Improving a nanobody against the 14 kDa subunit of replication protein A

The target is the replication protein A 14 kDa subunit from Mollusca.

Target sequence: MDNFARPRINGAMLSSYQGRNVCLLGVAKYVDNSGKFFTIHTSDGQDVKVEMQEPLNEYVAGLTEVHGTVNKNSIVCENYIVFSDEASGTFNMELYNQAVELQTKLPNHYITGVTQE

Starting nanobody, numbered sequentially along the chain: QVQLQESGGGLVQAGGSLRLSCAASGRTLRTYNIGWFRQAPGKEREFVATVYRLLGETVYADFVKGRFTLSRDNAKNMVYLQMNSLKPEDTAVYYCGAIRISVLGNSAEFVLYWGQGTQVTVSS

The predicted pose of the binder on its target:
């Protein structure tokens, strides 16, 4: 089985991934004045709180990929990557979301030929 | 480096329609959101409509009330504002403005590059 050590999820999948380490990609919208959290608008249109373990000392805006652990309706952030404007300009969020949703419907053993052919 | 040019303004009777165009240079539509703003004499420049491309959302000012439609043609580097059911209070100079794709704001303060503007005059 292919191991997704950090599966890619969208906002609707948060409840199914409680306590797991995930990759959540979306658009960073708001940064708390104290840097304790920011909000990411997910690929399926939900606003998710990203809780910082150390206060942010930089502004976070635009297309952002968050690696962290699901905690109820938020992510406890371990790391994040902010995309450049050029990379963001060629990104297709709708297609990305379709890929995320498809991946969860086709388990690895189903995909890998463990389905016996 | 970014150049924007509006066209399509003019004189129109109340109830009429106009289609404004914003021609953008080079790769402007790739890394910017293009929004429409307007300025009546003696007033500050106010937001009309924009698209937030990363969110896939189009946002209109409340006074639009469904009368205007924003669209774009990426192949031609054009953004359009279709204005229907025009009223005398819509009389203004209309500007397109470029805001970085990563900025989710519609205030004139976020605009990095302005077009020259096109006059819209709506007579009663």
């Amino acid at each position: 089985m292919d191991n997704f050590a950090r599966p890619r999820i969208n906002g609707a999948m948060l409840s199914s991934y409680q306590g797991r380490n995930v990759c959540l990609l979306g658009v960073a919208k708001y940064v708390d004045n104290s840097g304790k959290f920011f909000t990411i608008h997910t690929s399926d249109g939900q606003d998710v709180k990203v809780e910082m373990q150390e206060p942010l000392n930089e502004y976070v805006a635009g297309l952002t990929e968050v690696h962290g652990t699901v905690n109820k309706n938020s992510i406890v952030c371990e790391n994040y990557i902010v995309f450049s404007d050029e990379a963001s300009g060629t990104f297709n969020m709708e297609l990305y979301n379709q890929a995320v949703e498809l991946q969860t419907k086709l388990p690895n053993h189903y995909i890998t030929g463990v389905t016996q052919e | 480096q970014v150049q924007l040019q509006e066209s399509g303004g003019g004189l129109v009777q109340a109830g009429g329609s106009l289609r404004l165009s914003c021609a953008a240079s080079g790769r402007t539509l790739r890394t910017y959101n293009i929004g429409w703003f307007r300025q009546a004499p003696g007033k500050e420049r106010e937001f009309v409509a924009t698209v937030y491309r990363l969110l896939g959302e189009t946002v209109y000012a409340d006074f639009v009330k469904g009368r205007f439609t924003l669209s774009r043609d990426n192949a031609k580097n054009m953004v359009y504002l279709q204005m229907n059911s025009l009223k005398p209070e819509d009389t203004a100079v209309y500007y397109c403005g470029a805001i970085r794709i990563s900025v989710l704001g519609n205030s004139a303060e976020f605009v990095l590059y302005w077009g020259q503007g096109t006059q819209v005059t709506v007579s009663s």

All structures and binding effects described here are computed predictions, not measurements.

In the first step, the binder is altered by changing arginine 27 to lysine, arginine 53 to lysine, leucine 54 to isoleucine and isoleucine 101 to arginine. Its predicted grip on the target is thereby greatly loosened. In the starting design, Arg27 forms a salt bridge with target Glu86, and Arg53 hydrogen bonds to the backbone of target Gly89. Leu54 lies against target Val27, Gly62 and Ser88, and Ile101 against target Asp85 and Ser88. The variant cannot be placed reliably, and with all three binding loops changed, no single cause emerges. The starting design remains the baseline.

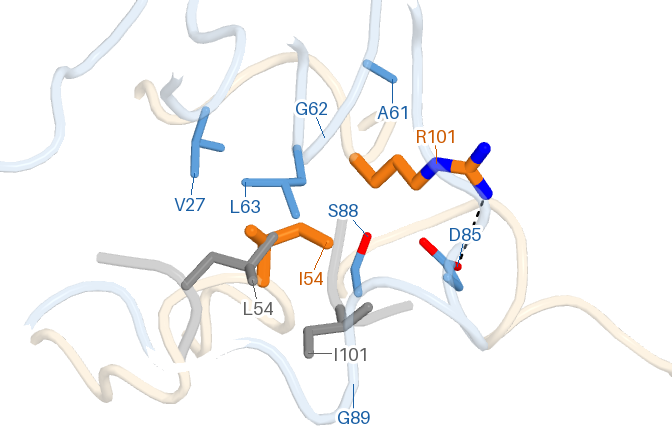
Leucine 54 to isoleucine and isoleucine 101 to arginine near target Val27, Asp85 and Ser88, with old side chains gray, new ones orange and target residues blue. Here and below, any dashes link polar atoms that lie close in one sampled model; a bond that most other predictions lack is treated as absent in the text.

Once arginine 53 to proline and leucine 54 to histidine are in CDR2, predicted affinity is much lower. Proline cannot donate the hydrogen bond that Arg53 offers target Gly89, and histidine brings a polar ring to the nonpolar target Val27. Either could be responsible, though the model finds no dependable binding mode to examine.

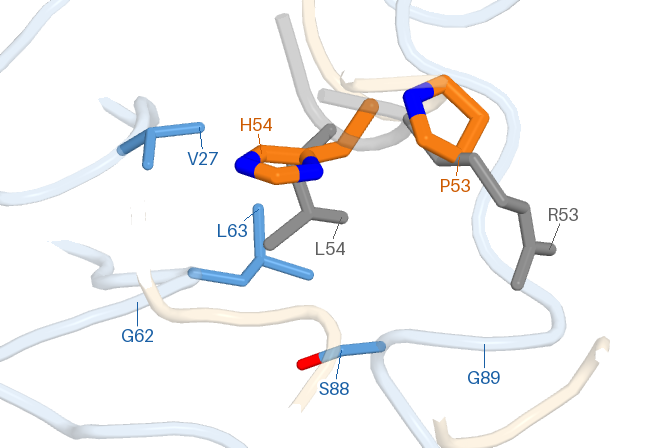
Arginine 53 to proline and leucine 54 to histidine, overlaid on the baseline pose near target Val27 and Gly89.

If we change threonine 31 to serine and leucine 54 to arginine, we see far looser modelled binding. Serine lacks the methyl group of Thr31, which rests on target Asp85 and Glu86 from CDR1, while arginine puts a charge where leucine meets target Val27. Lost nonpolar packing is a plausible cause, but the variant's placement is uncertain.

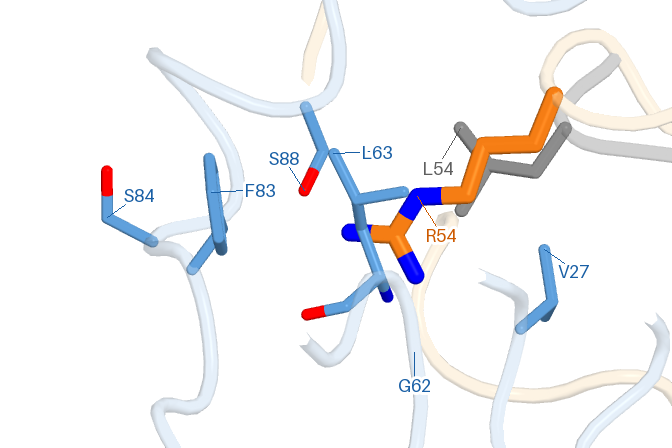
Leucine 54 to arginine, overlaid on the baseline pose near target Val27, Gly62 and Ser88.

The binder is next altered by threonine 31 to valine, leucine 54 to arginine and arginine 100 to glycine. Its computed grip is much weakened, with no clear docking position. Valine keeps threonine's shape but drops its hydroxyl, Leu54 again gives way to a charge, and glycine removes the CDR3 salt bridge to target Asp85. An arginine at 54 apparently cannot make up for these losses.

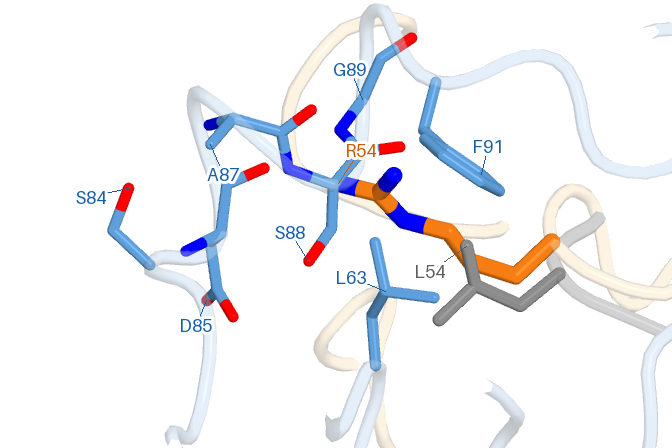
Leucine 54 to arginine, overlaid on the baseline pose near target Asp85, Ser88 and Phe91.

With leucine 54 to proline and glutamate 57 to serine in the sequence, expected affinity falls sharply. Glu57 only grazes target His41, whereas Leu54 is well seated on the target. Proline, which is shorter and constrains the backbone, is therefore the likelier cause, although no trustworthy complex confirms it.

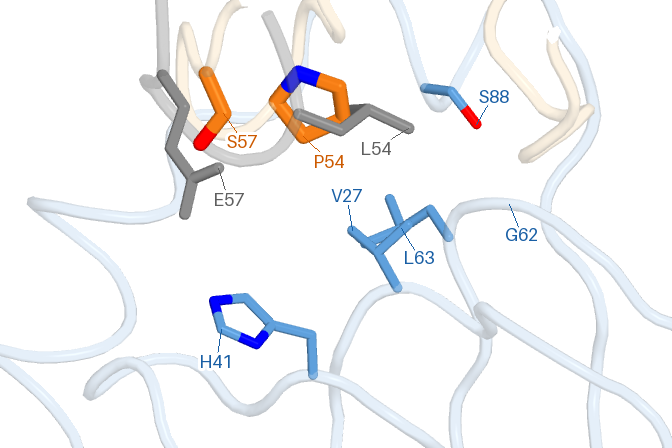
Leucine 54 to proline and glutamate 57 to serine near target Val27, His41 and Ser88.

If we introduce arginine 30 to serine, glycine 56 to asparagine, leucine 104 to phenylalanine and alanine 108 to proline, we see tighter predicted binding. Phe104 in CDR3 covers target Val27 and Lys29 as leucine does, and its broad ring may better suit the valine and the lysine's hydrocarbon stem. Ser30 only brushes target Gly89, where Arg30 makes fuller contact, and neither Asn56 nor Pro108 consistently reaches the target.

Elsewhere, Arg53, Leu55 and Ser102 gain packing against target Gly89, Lys29 and Ala61 respectively, while Leu54 leaves target Gly62 and Ile101 leaves target Ser88. No one substitution can take the credit, and all four enter the baseline.

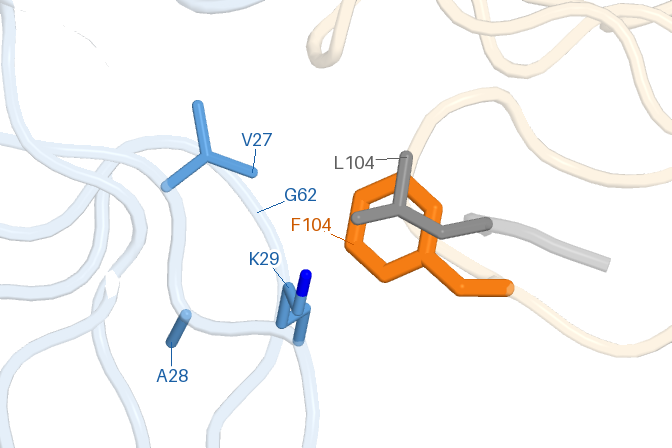
Leucine 104 to phenylalanine near target Val27, Ala28, Lys29 and Gly62.

This binder is altered by arginine 53 to phenylalanine, asparagine 56 to arginine, serine 102 to leucine and phenylalanine 104 to leucine. Its modelled hold slackens greatly, and its position becomes unclear. The new side chains cannot supply the hydrogen bonds from Arg53 to target Gly89 or from Ser102 to target Asp85. The ring at 104 also disappears, so both polar and nonpolar losses may contribute.

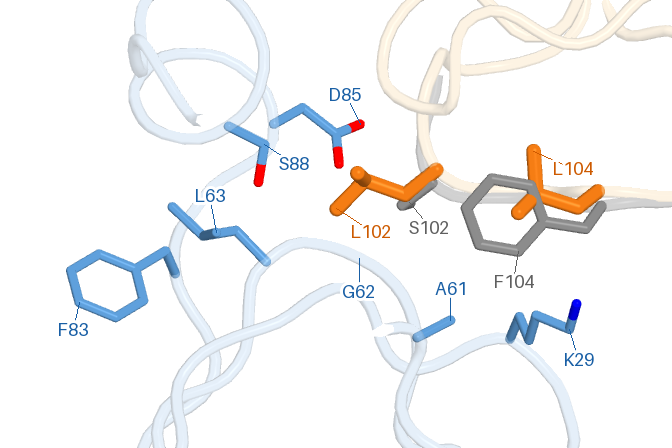
Serine 102 to leucine and phenylalanine 104 to leucine, overlaid on the baseline pose near target Lys29, Ala61 and Asp85.

Once leucine 55 to valine, arginine 100 to valine and serine 102 to glutamate are in place, computed affinity is far lower. In the baseline, Leu55 spans target Val27, Lys29 and His41, while Arg100 and Ser102 both engage target Asp85. No reliable complex results, perhaps because that aspartate loses two partners and faces a like charge instead.

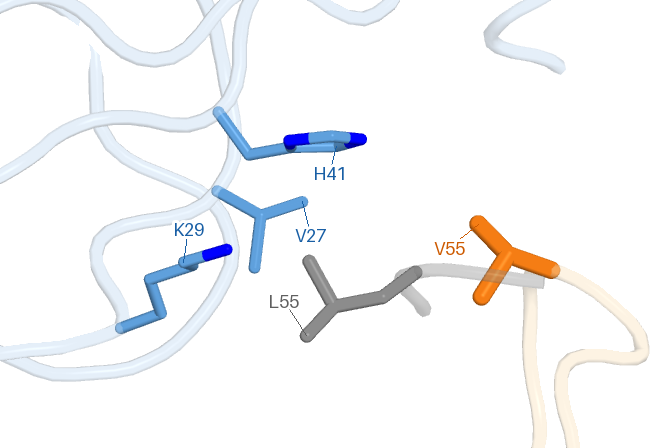
Leucine 55 to valine, overlaid on the baseline pose near target Val27, Lys29 and His41.

If we change serine 30 to threonine, arginine 53 to tyrosine, leucine 54 to alanine and phenylalanine 104 to serine, predicted binding becomes much looser. The first two replace residues beside target Gly89. The other two shrink side chains that cover target Val27, and this loss of hydrophobic surface could explain why the model settles on no clear arrangement.

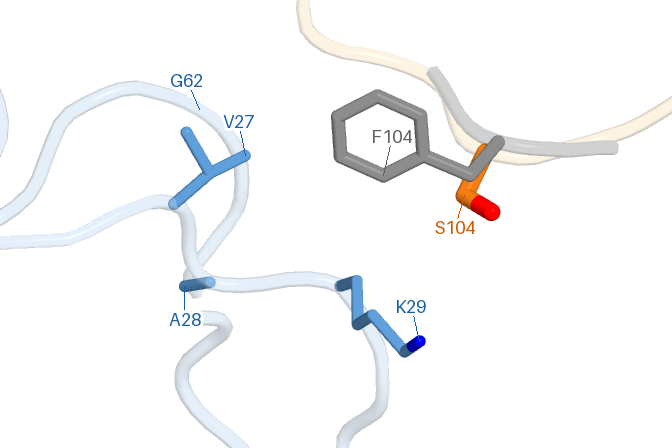
Phenylalanine 104 to serine, overlaid on the baseline pose near target Val27 and Lys29.

The binder is altered by leucine 54 to isoleucine and asparagine 56 to isoleucine. Its expected grip is greatly loosened, and its placement is doubtful. Asn56 has no lasting target contact, so suspicion falls on position 54, against target Val27 and Ser88. Isoleucine matches leucine in size but branches nearer the backbone, suggesting that shape matters here, although an effect of Ile56 cannot be excluded.

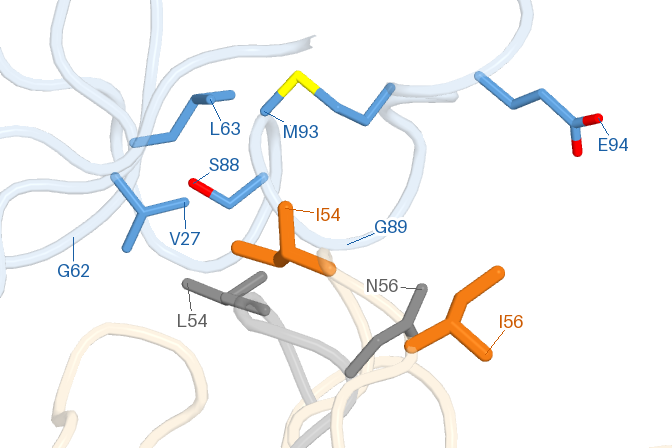
Leucine 54 to isoleucine and asparagine 56 to isoleucine near target Val27, Ser88 and Glu94.

Once the sequence carries serine 30 to glycine, threonine 31 to serine, leucine 55 to valine and asparagine 56 to leucine, predicted affinity is much lower. Val55 keeps target Val27 and His41 but no longer reaches Lys29. Ser31 merely skims target Asp85 and Gly89, giving up threonine's closer fit on Asp85 and Glu86. Gly30 and Leu56 only graze target Gly89 and Glu94 respectively. Leu54 gains target Leu63 and Ile101 regains target Ser88, but Arg53 and Ser102 lose their packing on target Gly89 and Ala61. The shorter side chains at 31 and 55 seem to fill the interface less well.

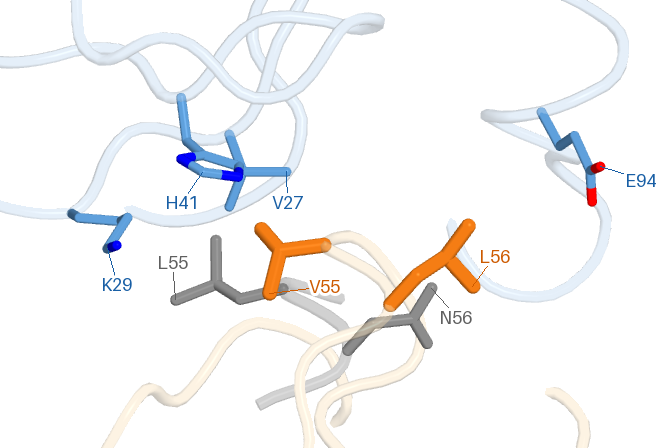
Leucine 55 to valine and asparagine 56 to leucine near target Val27, Lys29, His41 and Glu94.

If we introduce isoleucine 101 to serine and phenylalanine 104 to leucine, we see far weaker computed binding. Ile101 leans on target Asp85, and Phe104 on target Val27 and Lys29. Both substitutions take nonpolar bulk from CDR3, which may be why the variant finds no definite seat.

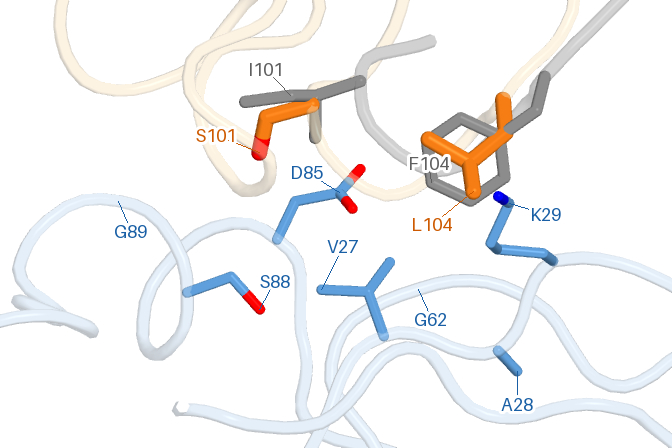
Isoleucine 101 to serine and phenylalanine 104 to leucine near target Val27, Lys29 and Asp85.

The binder is altered in CDR1 by threonine 28 to serine and leucine 29 to valine. Its predicted grip is thereby tightened. Neither position holds a target contact before or after, so direct interactions do not explain the gain. The loops may settle differently: Ser30 closes on target Gly89, Leu54 recovers target Gly62 and Ile101 recovers target Ser88, while Arg53 and Ser102 give up packing against target Gly89 and Ala61. Both substitutions join the baseline.

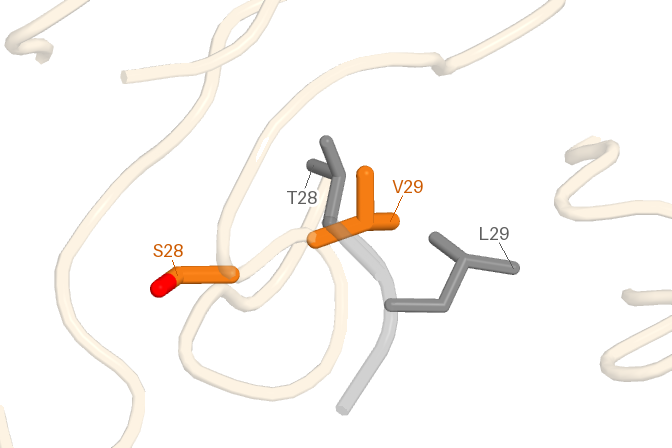
Threonine 28 to serine and leucine 29 to valine, with the old binder overlaid on the new pose and no target residue near enough to draw.

With asparagine 56 to arginine, isoleucine 101 to serine and phenylalanine 104 to leucine in the sequence, modelled affinity drops steeply and the binding mode is unresolved. In this baseline Asn56 has no stable partner, but Ile101 meets target Asp85 and Ser88, and Phe104 meets target Val27, Lys29 and Gly62. The same CDR3 pair has now fared badly in two backgrounds, suggesting that at least one of these larger side chains matters.

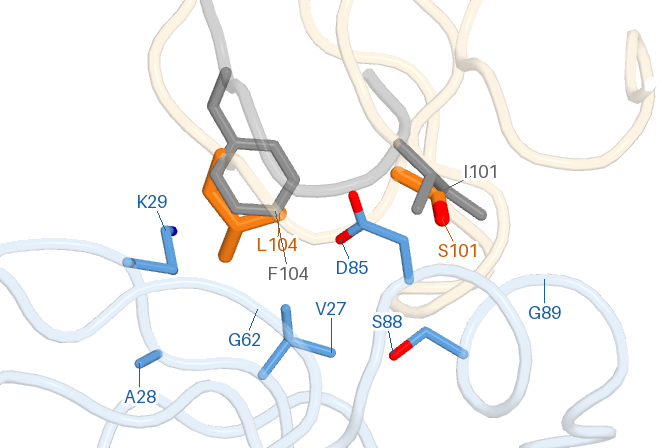
Isoleucine 101 to serine and phenylalanine 104 to leucine near target Val27, Gly62, Asp85 and Ser88.

If we change serine 30 to glycine, threonine 31 to serine, leucine 54 to tyrosine and isoleucine 101 to alanine, expected binding is far looser. Three substitutions trim side chains lying along the target helix at Asp85, Glu86, Ser88 and Gly89. Tyrosine may also crowd the space between target Val27, Gly62 and Ser88, but the modelled complex is too uncertain to tell.

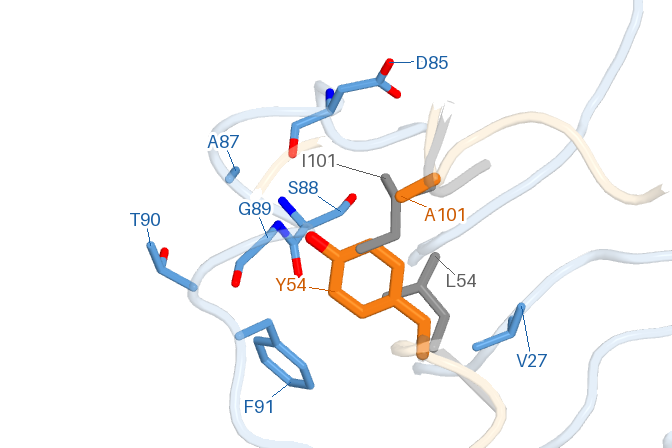
Leucine 54 to tyrosine and isoleucine 101 to alanine, overlaid on the baseline pose near target Val27, Asp85 and Ser88.

The binder is altered by serine 30 to aspartate and leucine 55 to alanine. Its computed hold is much weakened. Asp30 still sits against target Gly89, but Ala55 loses target Lys29 and scarcely reaches Val27 and His41. Leu54 and Phe104 both leave target Gly62, and neither a new Leu54 contact with target Phe91 nor a hydrogen bond from Glu57 to target His41 compensates. Position 55 appears to need leucine's reach, though added negative charge near an acidic helix may also hurt.

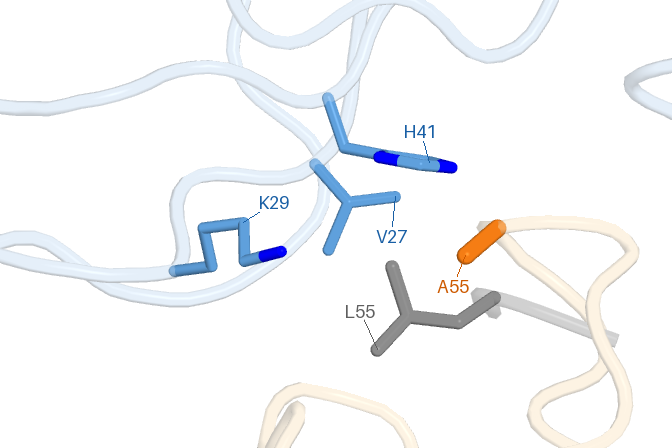
Leucine 55 to alanine near target Val27, Lys29 and His41.

Once threonine 31 to alanine, arginine 53 to lysine and glycine 105 to serine are in the sequence, predicted affinity is higher. Ala31 retains target Asp85 but not Glu86, Lys53 drops the hydrogen bond to target Gly89, and position 105 remains without a regular partner. These contacts do not account for the improvement, but they suggest that the Arg53 hydrogen bond is dispensable. All three substitutions are carried forward.

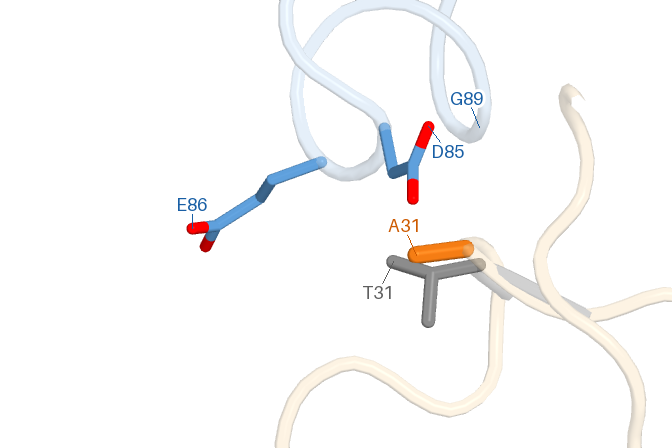
Threonine 31 to alanine near target Asp85, Glu86 and Gly89.

If we introduce serine 102 to lysine and phenylalanine 104 to valine, we see much looser predicted binding, with no convincing placement. Lysine complements the charge of target Asp85 but may be too long for the spot where Ser102 hydrogen bonds to it. Valine probably cannot cover target Val27, Lys29 and Gly62 as the ring does. The baseline stands.

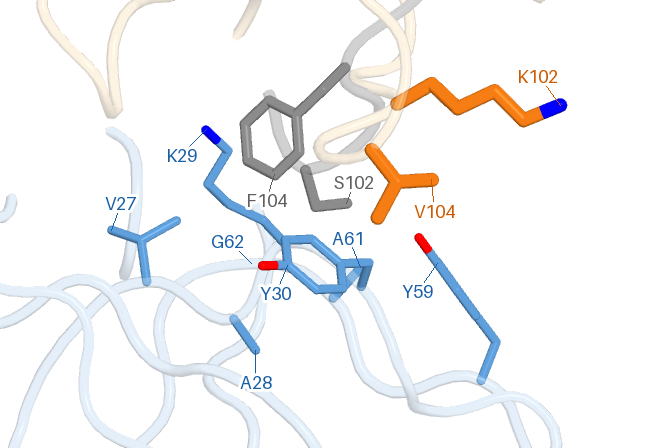
Serine 102 to lysine and phenylalanine 104 to valine, overlaid on the baseline pose near target Val27, Lys29, Ala61 and Gly62.

The best design overall carries Ser28, Val29, Ser30, Ala31, Lys53, Asn56, Phe104, Ser105 and Pro108. It is predicted to bind far more tightly than the starting nanobody, and its interface is modelled with confidence.

Final sequence: QVQLQESGGGLVQAGGSLRLSCAASGRSVSAYNIGWFRQAPGKEREFVATVYKLLNETVYADFVKGRFTLSRDNAKNMVYLQMNSLKPEDTAVYYCGAIRISVFSNSPEFVLYWGQGTQVTVSS

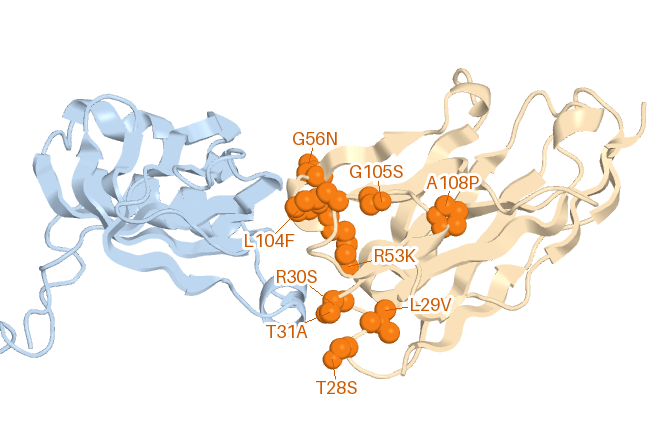
The whole final complex, with the target pale blue, the binder pale orange and side chains that differ from the start as orange spheres.

The predictions favor a binder that covers the surface around target Val27 with three hydrophobic side chains. Leucine at 54 also reaches target Gly62 and Ser88, leucine at 55 reaches target Lys29 and His41, and phenylalanine at 104 reaches target Lys29 and Gly62. On the target helix, they favor surrounding Asp85 with a salt bridge from binder Arg100, nonpolar packing from Ile101 and a hydrogen bond from the small Ser102. Binder Ser30 and Ala31 add compact contacts at target Gly89 and Asp85.

The predictions argue against replacing the binder's Leu54, even with isoleucine, shrinking Leu55, Ile101 or Phe104, removing the charge at 100, or putting a long side chain at 102. Because every step combines substitutions, these preferences are inferred from recurring patterns. Together they favor preserving this core while varying nearby binder positions such as 28, 29 and 53.